Nanobody mutations against an XRE family transcriptional regulator

The site on this XRE family transcriptional regulator from Bacillota posed a problem of mixed chemistry. Its helices and loops set methionine, leucine and phenylalanine among charged side chains and exposed backbone, so a binder had to cover nonpolar surface while accommodating the polar groups beside it.

Target sequence: MSGVRNEKMYQLRLKMGLSQRQVAEAVGISQSSYAMIEGGHRHPRKEVEKKLADFFGVTVDELFFGRDNHGSRLEEGEPEGGGGGARGSPGD

Starting nanobody: EVQLVESGGGLVQPGRSLTLSCAASGFTISDYLLGWYRQAPGKQRELVAAIRGKFIVYADSVKGRFTISRDNAKNSIYLQMNSLRPEDTALYYCAAFNLYEELDYWGQGTQVTVSS

A model of the two together, with the target as the first chain:
Amino acid sequence: MSGVRNEKMYQLRLKMGLSQRQVAEAVGISQSSYAMIEGGHRHPRKEVEKKLADFFGVTVDELFFGRDNHGSRLEEGEPEGGGGGARGSPGD
Amino acid sequence: EVQLVESGGGLVQPGRSLTLSCAASGFTISDYLLGWYRQAPGKQRELVAAIRGKFIVYADSVKGRFTISRDNAKNSIYLQMNSLRPEDTALYYCAAFNLYEELDYWGQGTQVTVSS
Repeated sequence: MSGVRNEKMYQLRLKMGLSQRQVAEAVGISQSSYAMIEGGHRHPRKEVEKKLADFFGVTVDELFFGRDNHGSRLEEGEPEGGGGGARGSPGD
Repeated sequence: EVQLVESGGGLVQPGRSLTLSCAASGFTISDYLLGWYRQAPGKQRELVAAIRGKFIVYADSVKGRFTISRDNAKNSIYLQMNSLRPEDTALYYCAAFNLYEELDYWGQGTQVTVSS
């Protein structure tokens, strides 16, 4: 399964007008490591995960585990929780 | 209401220095990613420098010559521009981003002209 670009991180970087090199330098990793992380080919270690979230001013969950506007990112077979949660149709 | 007000631009000779200031109101700068951007005639707007917490970014073209700083007590950020060159001529903008809330604010800009 090839990596899927981390769309949130990509769009945040573009919104700021930053190159991959600039983000990598700011958080203290190589440009190639940042490119692999943004491209979805590598999940960063916890220290780097936090640095990237802190740099962008978002949570780790938003940056790495969030969905586009709360679409389902849960794995197949996740049980529905009790109560009314966000069960709405993603296409609505 | 959020405002960003730049000041300190002007006409200077090559090799000289200027300090730009950006005063923010309506929000606390420590919670935002803050930056200086510039746009020269006929060019796209580009990042000059940005700061968030301890993280600082510079464009390659200004490293070693420009320094971004902030003063939380004055709710302001600064750009010290040393060794100015004609290619630094541009309209300089201050911007503030809260990327979690998807908010971005921009100042009106201050003109810097480097000419002999």

All structures and effects on binding were computational predictions, and none was measured. Numbering is sequential along each chain and follows no antibody scheme. Each candidate was made from the working design, the best so far, which at first was the starting nanobody.

The predicted affinity of the Phe97→Ser candidate came out far behind the starting design. In CDR3, the phenylalanine had rested against target Met16, and with serine no reliable bound arrangement emerged. A small polar side chain probably could not replace the ring's cover over the methionine.

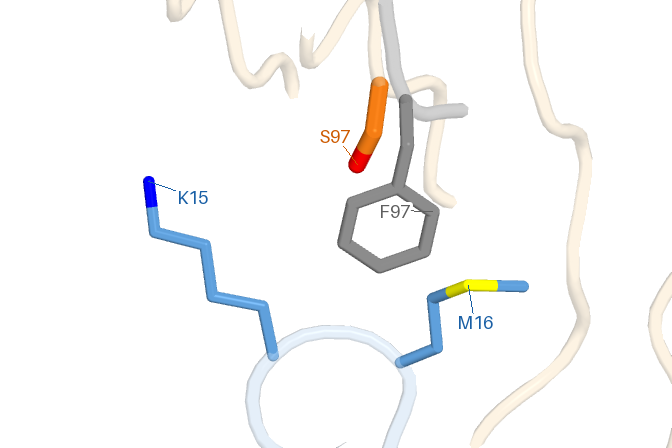
Phe97→Ser is shown near target Lys15 and Met16, with the old side chain gray, the new one orange and target residues blue. Here and below, any dashes link polar atoms that lie close in one sampled model; the discussion ignores those that don't recur across predictions.

Ala59→Trp, in CDR2, was predicted to render the binder far less potent at binding. Both side chains only grazed target Gln22, so the contacts did not explain the loss. Alanine stayed.

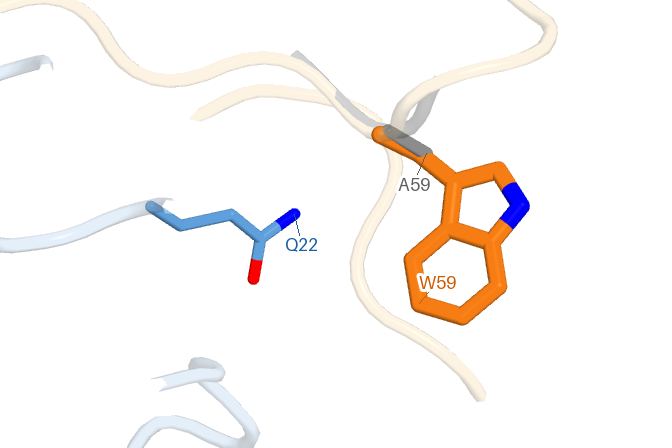
Ala59→Trp is shown beside target Gln22.

Arg52→Ile/Phe55→Leu yielded a binder modelled to grip less firmly than the working design. In CDR2, Arg52 had hydrogen-bonded to the backbone of target Asp54 and touched Gly57, whereas isoleucine lay against target Met16 and Phe55. The binder's Leu55 retained target Ala26 and Phe55 but missed Val27 and Asp54. The pose shifted, and binder Val57 lost target Phe55. Either mutation could have been responsible, and neither was kept.

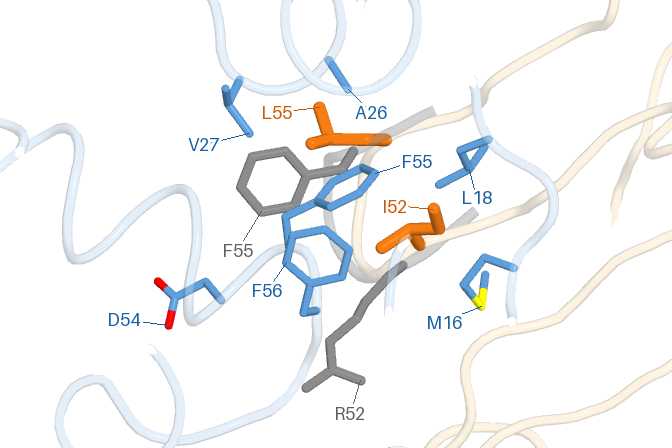
Arg52→Ile/Phe55→Leu is shown with target Met16, Ala26, Val27, Asp54 and Phe55.

Leu99→Ile/Asp104→Glu, both in CDR3, gave weaker predicted binding than the working design. Isoleucine kept target Leu12 and Met16 but exchanged Lys15 and Phe56 for Val58. Glutamate lost the aspartate's salt bridge to target Lys15, and binder Glu102 lost its own to target Lys8. Altered packing or lost charge pairing may have cost this candidate, which was dropped.

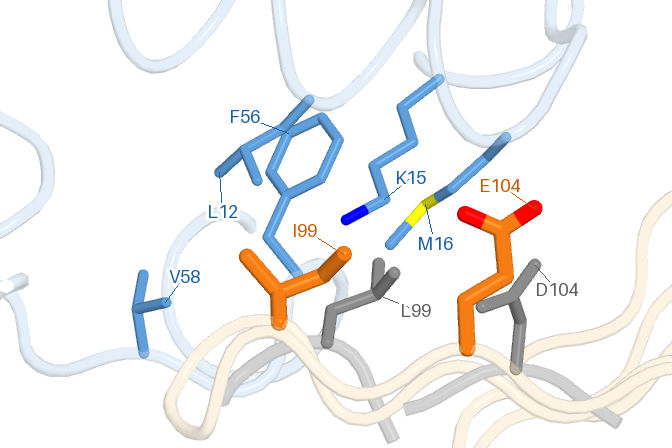
Leu99→Ile/Asp104→Glu is shown with target Leu12, Lys15, Met16, Phe56 and Val58.

Leu99→Asn left the predicted hold on the target tighter. Leucine had lain against target Leu12, Lys15, Met16 and Phe56. Asparagine kept the Leu12 contact and hydrogen-bonded to Lys15 and the Phe56 backbone, suggesting that an amide satisfied polar groups that leucine could only cover. Binder Leu33 also gained target Phe55, while binder Tyr100 lost target Val58 and Glu62. This candidate became the working design.

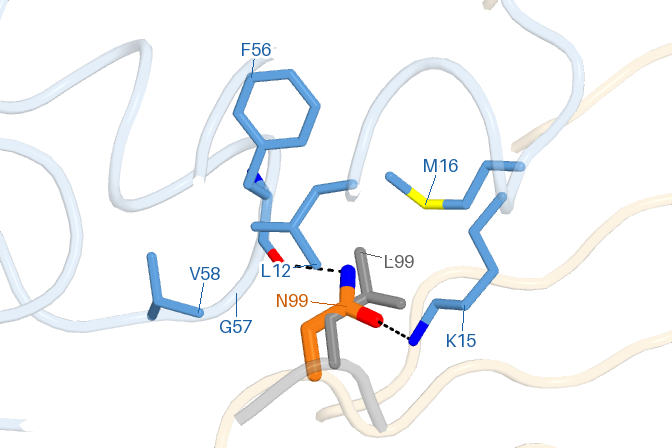
Leu99→Asn is shown with target Leu12, Lys15, Met16 and Phe56.

For the binder carrying Leu33→Glu/Phe97→Leu, computed association was strongly disfavored relative to the new working design. Leu33 in CDR1 had contacted target Met16 and Phe55, and binder Phe97 had covered target Lys15 and Met16. The candidate could not be placed with confidence. Adding charge and removing a ring around the same methionine probably disrupted the nonpolar patch, though the two effects could not be separated.

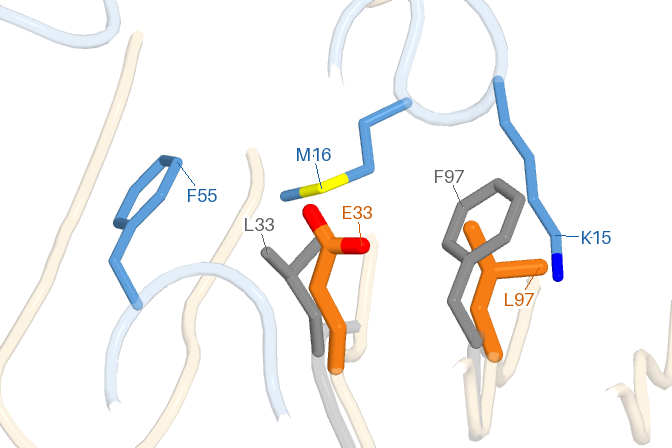
Leu33→Glu/Phe97→Leu is shown with target Lys15, Met16 and Phe55.

The expected affinity of the Val57→Gln/Tyr100→Leu candidate fell behind the working design. In CDR2, valine had touched target Leu18, Gln22 and Phe55, and glutamine kept only Gln22. In CDR3, Tyr100 had made a backbone-to-backbone hydrogen bond with target Gly57 and leaned on Thr59, while leucine only brushed that stretch. Lost nonpolar contact at binder position 57 was a plausible cause, but was not isolated.

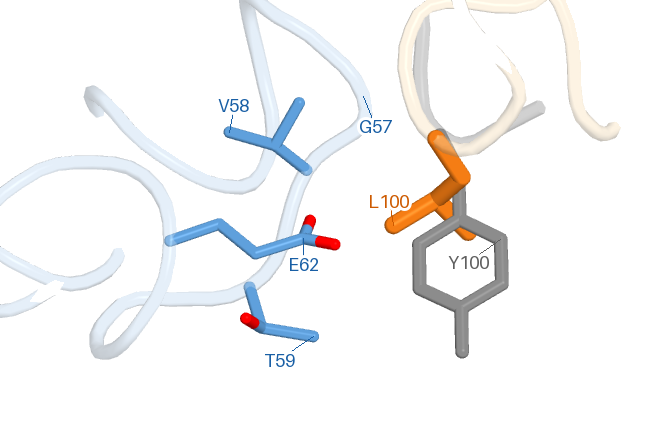
Tyr100→Leu is shown with target Gly57, Val58, Thr59 and Glu62.

Asn99→Asp was predicted to make the nanobody a far less potent binder. Aspartate kept target Leu12 and formed salt bridges with Lys8 and Lys15, but lost the hydrogen bond to the Phe56 backbone. Binder Arg52 also switched its backbone partner from target Asp54 to Phe56. A carboxylate cannot donate a hydrogen bond and is costly to strip of water, which may have outweighed the new charge pairs. Asn99 stayed.

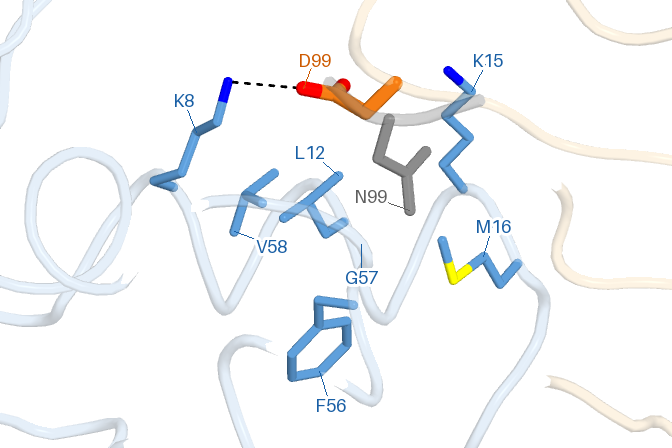
Asn99→Asp is shown with target Lys8, Leu12, Lys15 and Phe56.

Leu33→Lys/Phe55→Asn produced a binder modelled to grip far less firmly than the working design. Lysine still reached target Met16 and Phe55, but brought a charge to nonpolar surface. The binder's Phe55 had spanned target Val27, Lys51, Asp54 and Phe55, of which asparagine retained only the last, and the pose moved. Both mutations may have contributed.

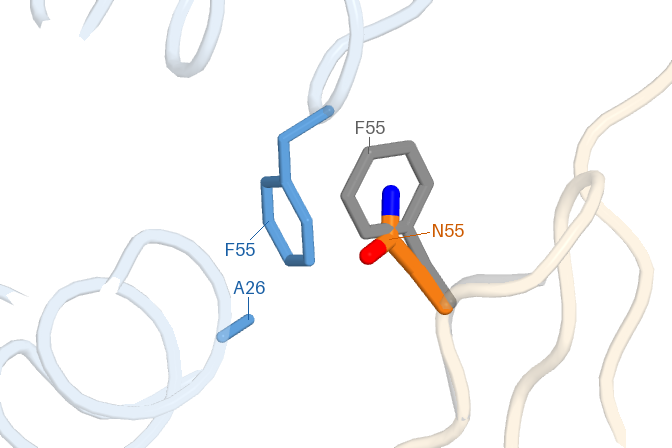
Phe55→Asn is shown with target Ala26 and Phe55, the old binder laid onto the new pose.

Against the working design, Val57→Leu was computed to bind more weakly. Leucine met the same target Leu18, Gln22 and Phe55, and the binder's framework Leu47 gained contact with Leu18. The contacts gave no clear reason, though the shorter valine may simply have fitted better, and it was retained.

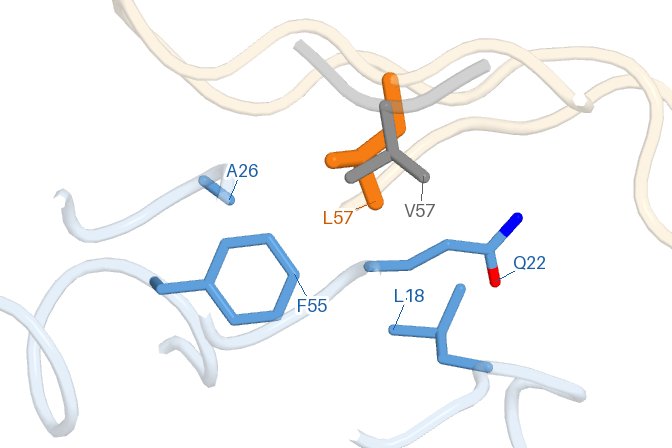
Val57→Leu is shown with target Leu18, Gln22, Ala26 and Phe55.

Tyr100→Ala tightened the predicted hold and was carried forward. Alanine gave up the backbone hydrogen bond to target Gly57 and the contact with Thr59, and binder Leu33 and Arg52 both lost target Phe55. However, binder Glu102 no longer sat close to target Glu62. Relief of that repulsion may have helped, since the lost contacts alone did not explain a gain.

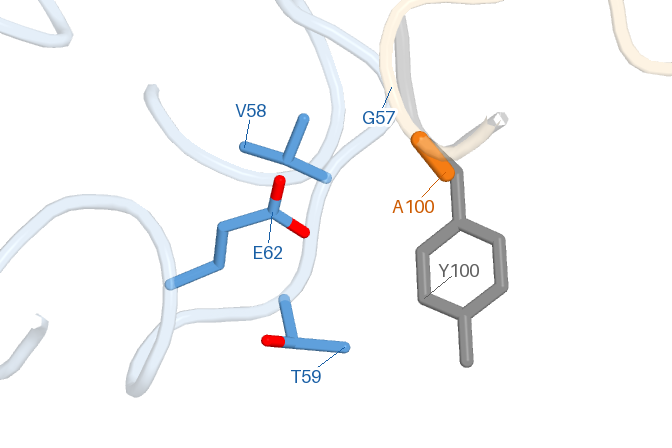
Tyr100→Ala is shown with target Gly57, Val58, Thr59 and Glu62.

With Leu33→Phe/Gly53→Leu, modelled association was favored over the working design. Binder Leu33 had by then touched only target Met16, whereas phenylalanine reached Met16, Leu18 and Phe55. In CDR2, Gly53 had lacked a steady partner, and leucine settled against target Asp54. Binder Phe55 also gained target Ala26, and binder Ala100 formed the backbone hydrogen bond to target Gly57. Fuller coverage probably helped, although neither mutation could be credited alone. Both entered the working design.

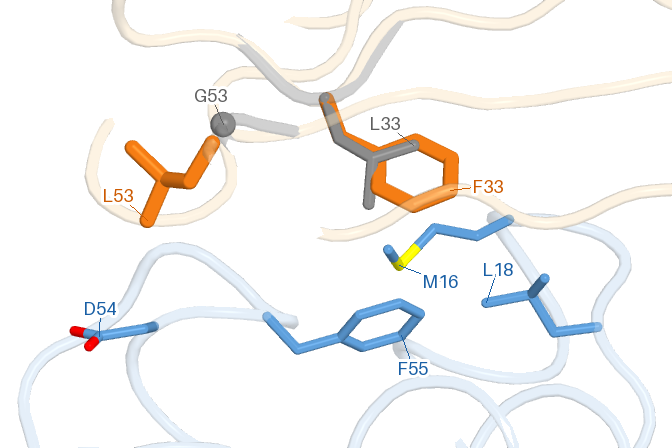
Leu33→Phe/Gly53→Leu is shown with target Met16, Leu18, Asp54 and Phe55.

The predicted affinity of the Tyr32→Phe/Glu102→Gly candidate came out about even with the working design. Position 32 in CDR1 had no lasting target contact with either ring, and glycine in CDR3 removed only a glancing touch on target Lys8. Both positions appeared peripheral, and the pair was not adopted.

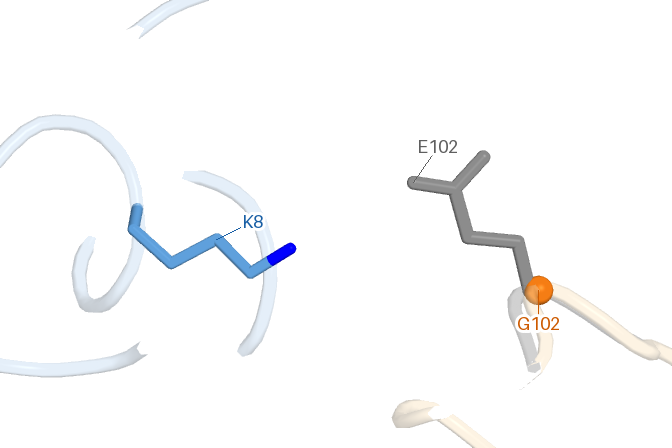
Glu102→Gly is shown near target Lys8.

Asp104→Glu alone was expected to leave the binder about equally potent, and was not kept. Glutamate still lay against target Lys15 but lost the salt bridge, suggesting that this charge pair added little in this design.

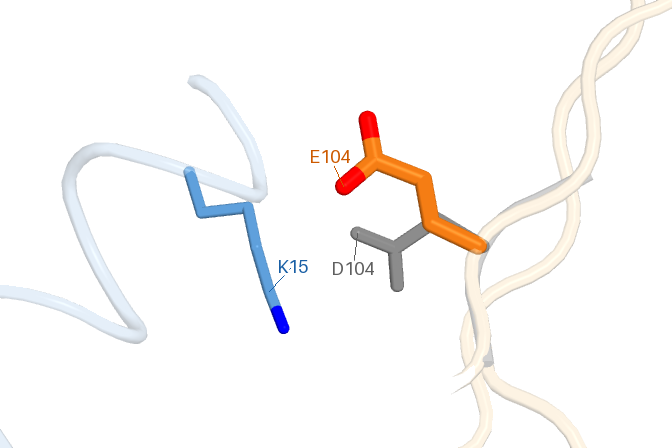
Asp104→Glu is shown beside target Lys15.

Arg52→His yielded a binder predicted to grip about as firmly as the working design. Histidine exchanged contact with target Gly57 for Phe55 and preserved the hydrogen bond to the Asp54 backbone. That bond, absent with isoleucine earlier, may have mattered more than the residue supplying it. Arginine stayed.

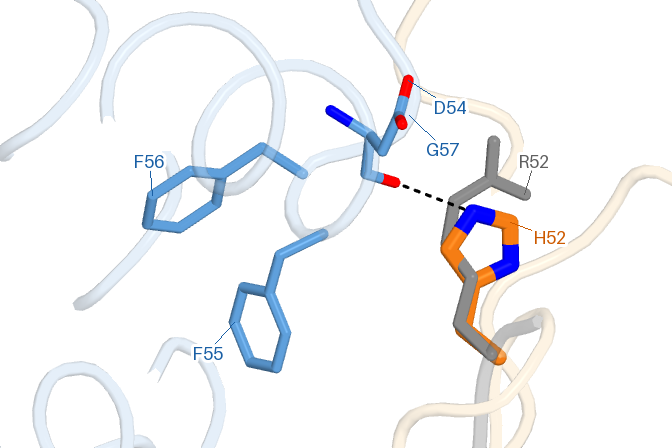
Arg52→His is shown with target Asp54, Phe55, Phe56 and Gly57.

Tyr58→Thr was roughly equivalent to the working design in computed binding, and was not adopted. Either residue at this CDR2 position only skimmed target Gln22, so the ring apparently gave the interface little.

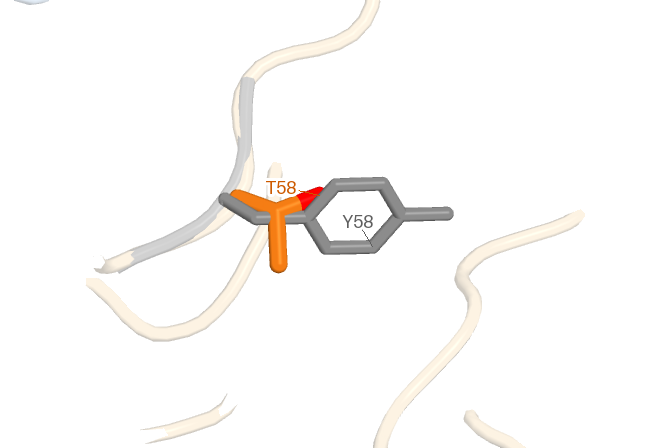
Tyr58→Thr is shown with no target residue close enough to be drawn.

Asp104→Gln left the predicted hold about as it was. Glutamine lost the salt bridge and scarcely reached target Lys15. The hydrogen bonds from binder Asn99 to target Lys15 and from binder Ala100 to target Gly57 also disappeared, suggesting that none of these links was essential. Aspartate was retained.

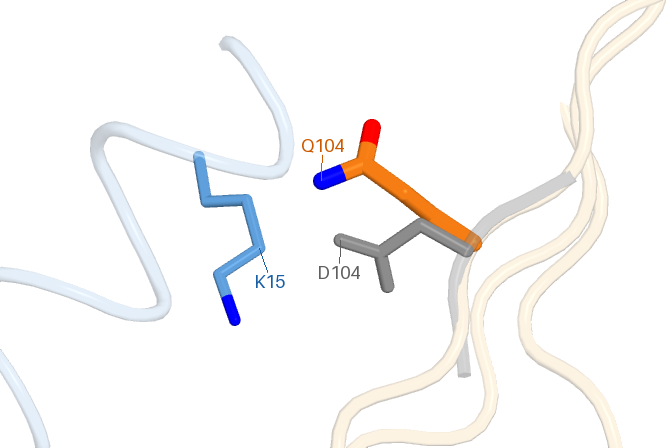
Asp104→Gln is shown beside target Lys15.

The best design overall carried Leu33→Phe/Gly53→Leu/Leu99→Asn/Tyr100→Ala. It was predicted to bind far better than the starting nanobody, with a confidently modelled interface.

Final sequence: EVQLVESGGGLVQPGRSLTLSCAASGFTISDYFLGWYRQAPGKQRELVAAIRLKFIVYADSVKGRFTISRDNAKNSIYLQMNSLRPEDTALYYCAAFNNAEELDYWGQGTQVTVSS

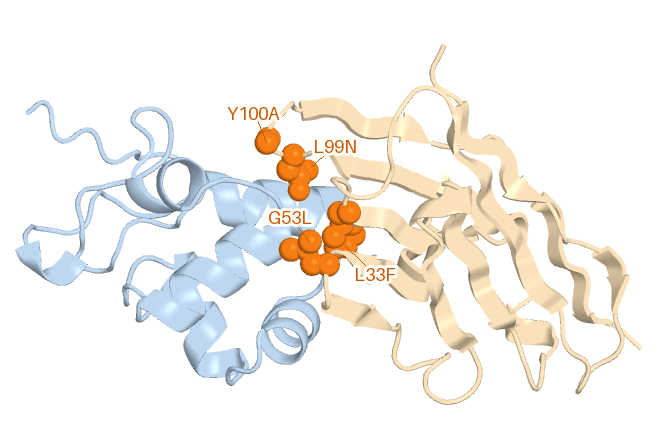
The whole final complex is shown with the target pale blue, the binder pale orange and the side chains that differ from the start as orange spheres.

The predictions favored nonpolar cover over target Met16, Leu18 and Phe55, supplied by phenylalanines at binder positions 33, 55 and 97 and a compact valine at 57. Binder Leu53, introduced together with Phe33, extended the contact along target Asp54. Around that core, they favored hydrogen bonds to the target's backbone: a neutral amide at binder position 99 for Phe56, and arginine or histidine at binder position 52 for Asp54. Alanine was preferred to tyrosine at binder position 100. The framework's Tyr37, Leu47, Asp60 and Lys63 met target Met16, Leu18, Arg21 and Glu25 respectively, but were never varied, while binder positions 32, 58, 102 and 104 tolerated the mutations tried on the best design. The predictions disfavored serine at binder position 97, aspartate at 99, leucine at 57 and tryptophan at 59, along with paired mutations that put a charge at 33 while removing a core aromatic ring.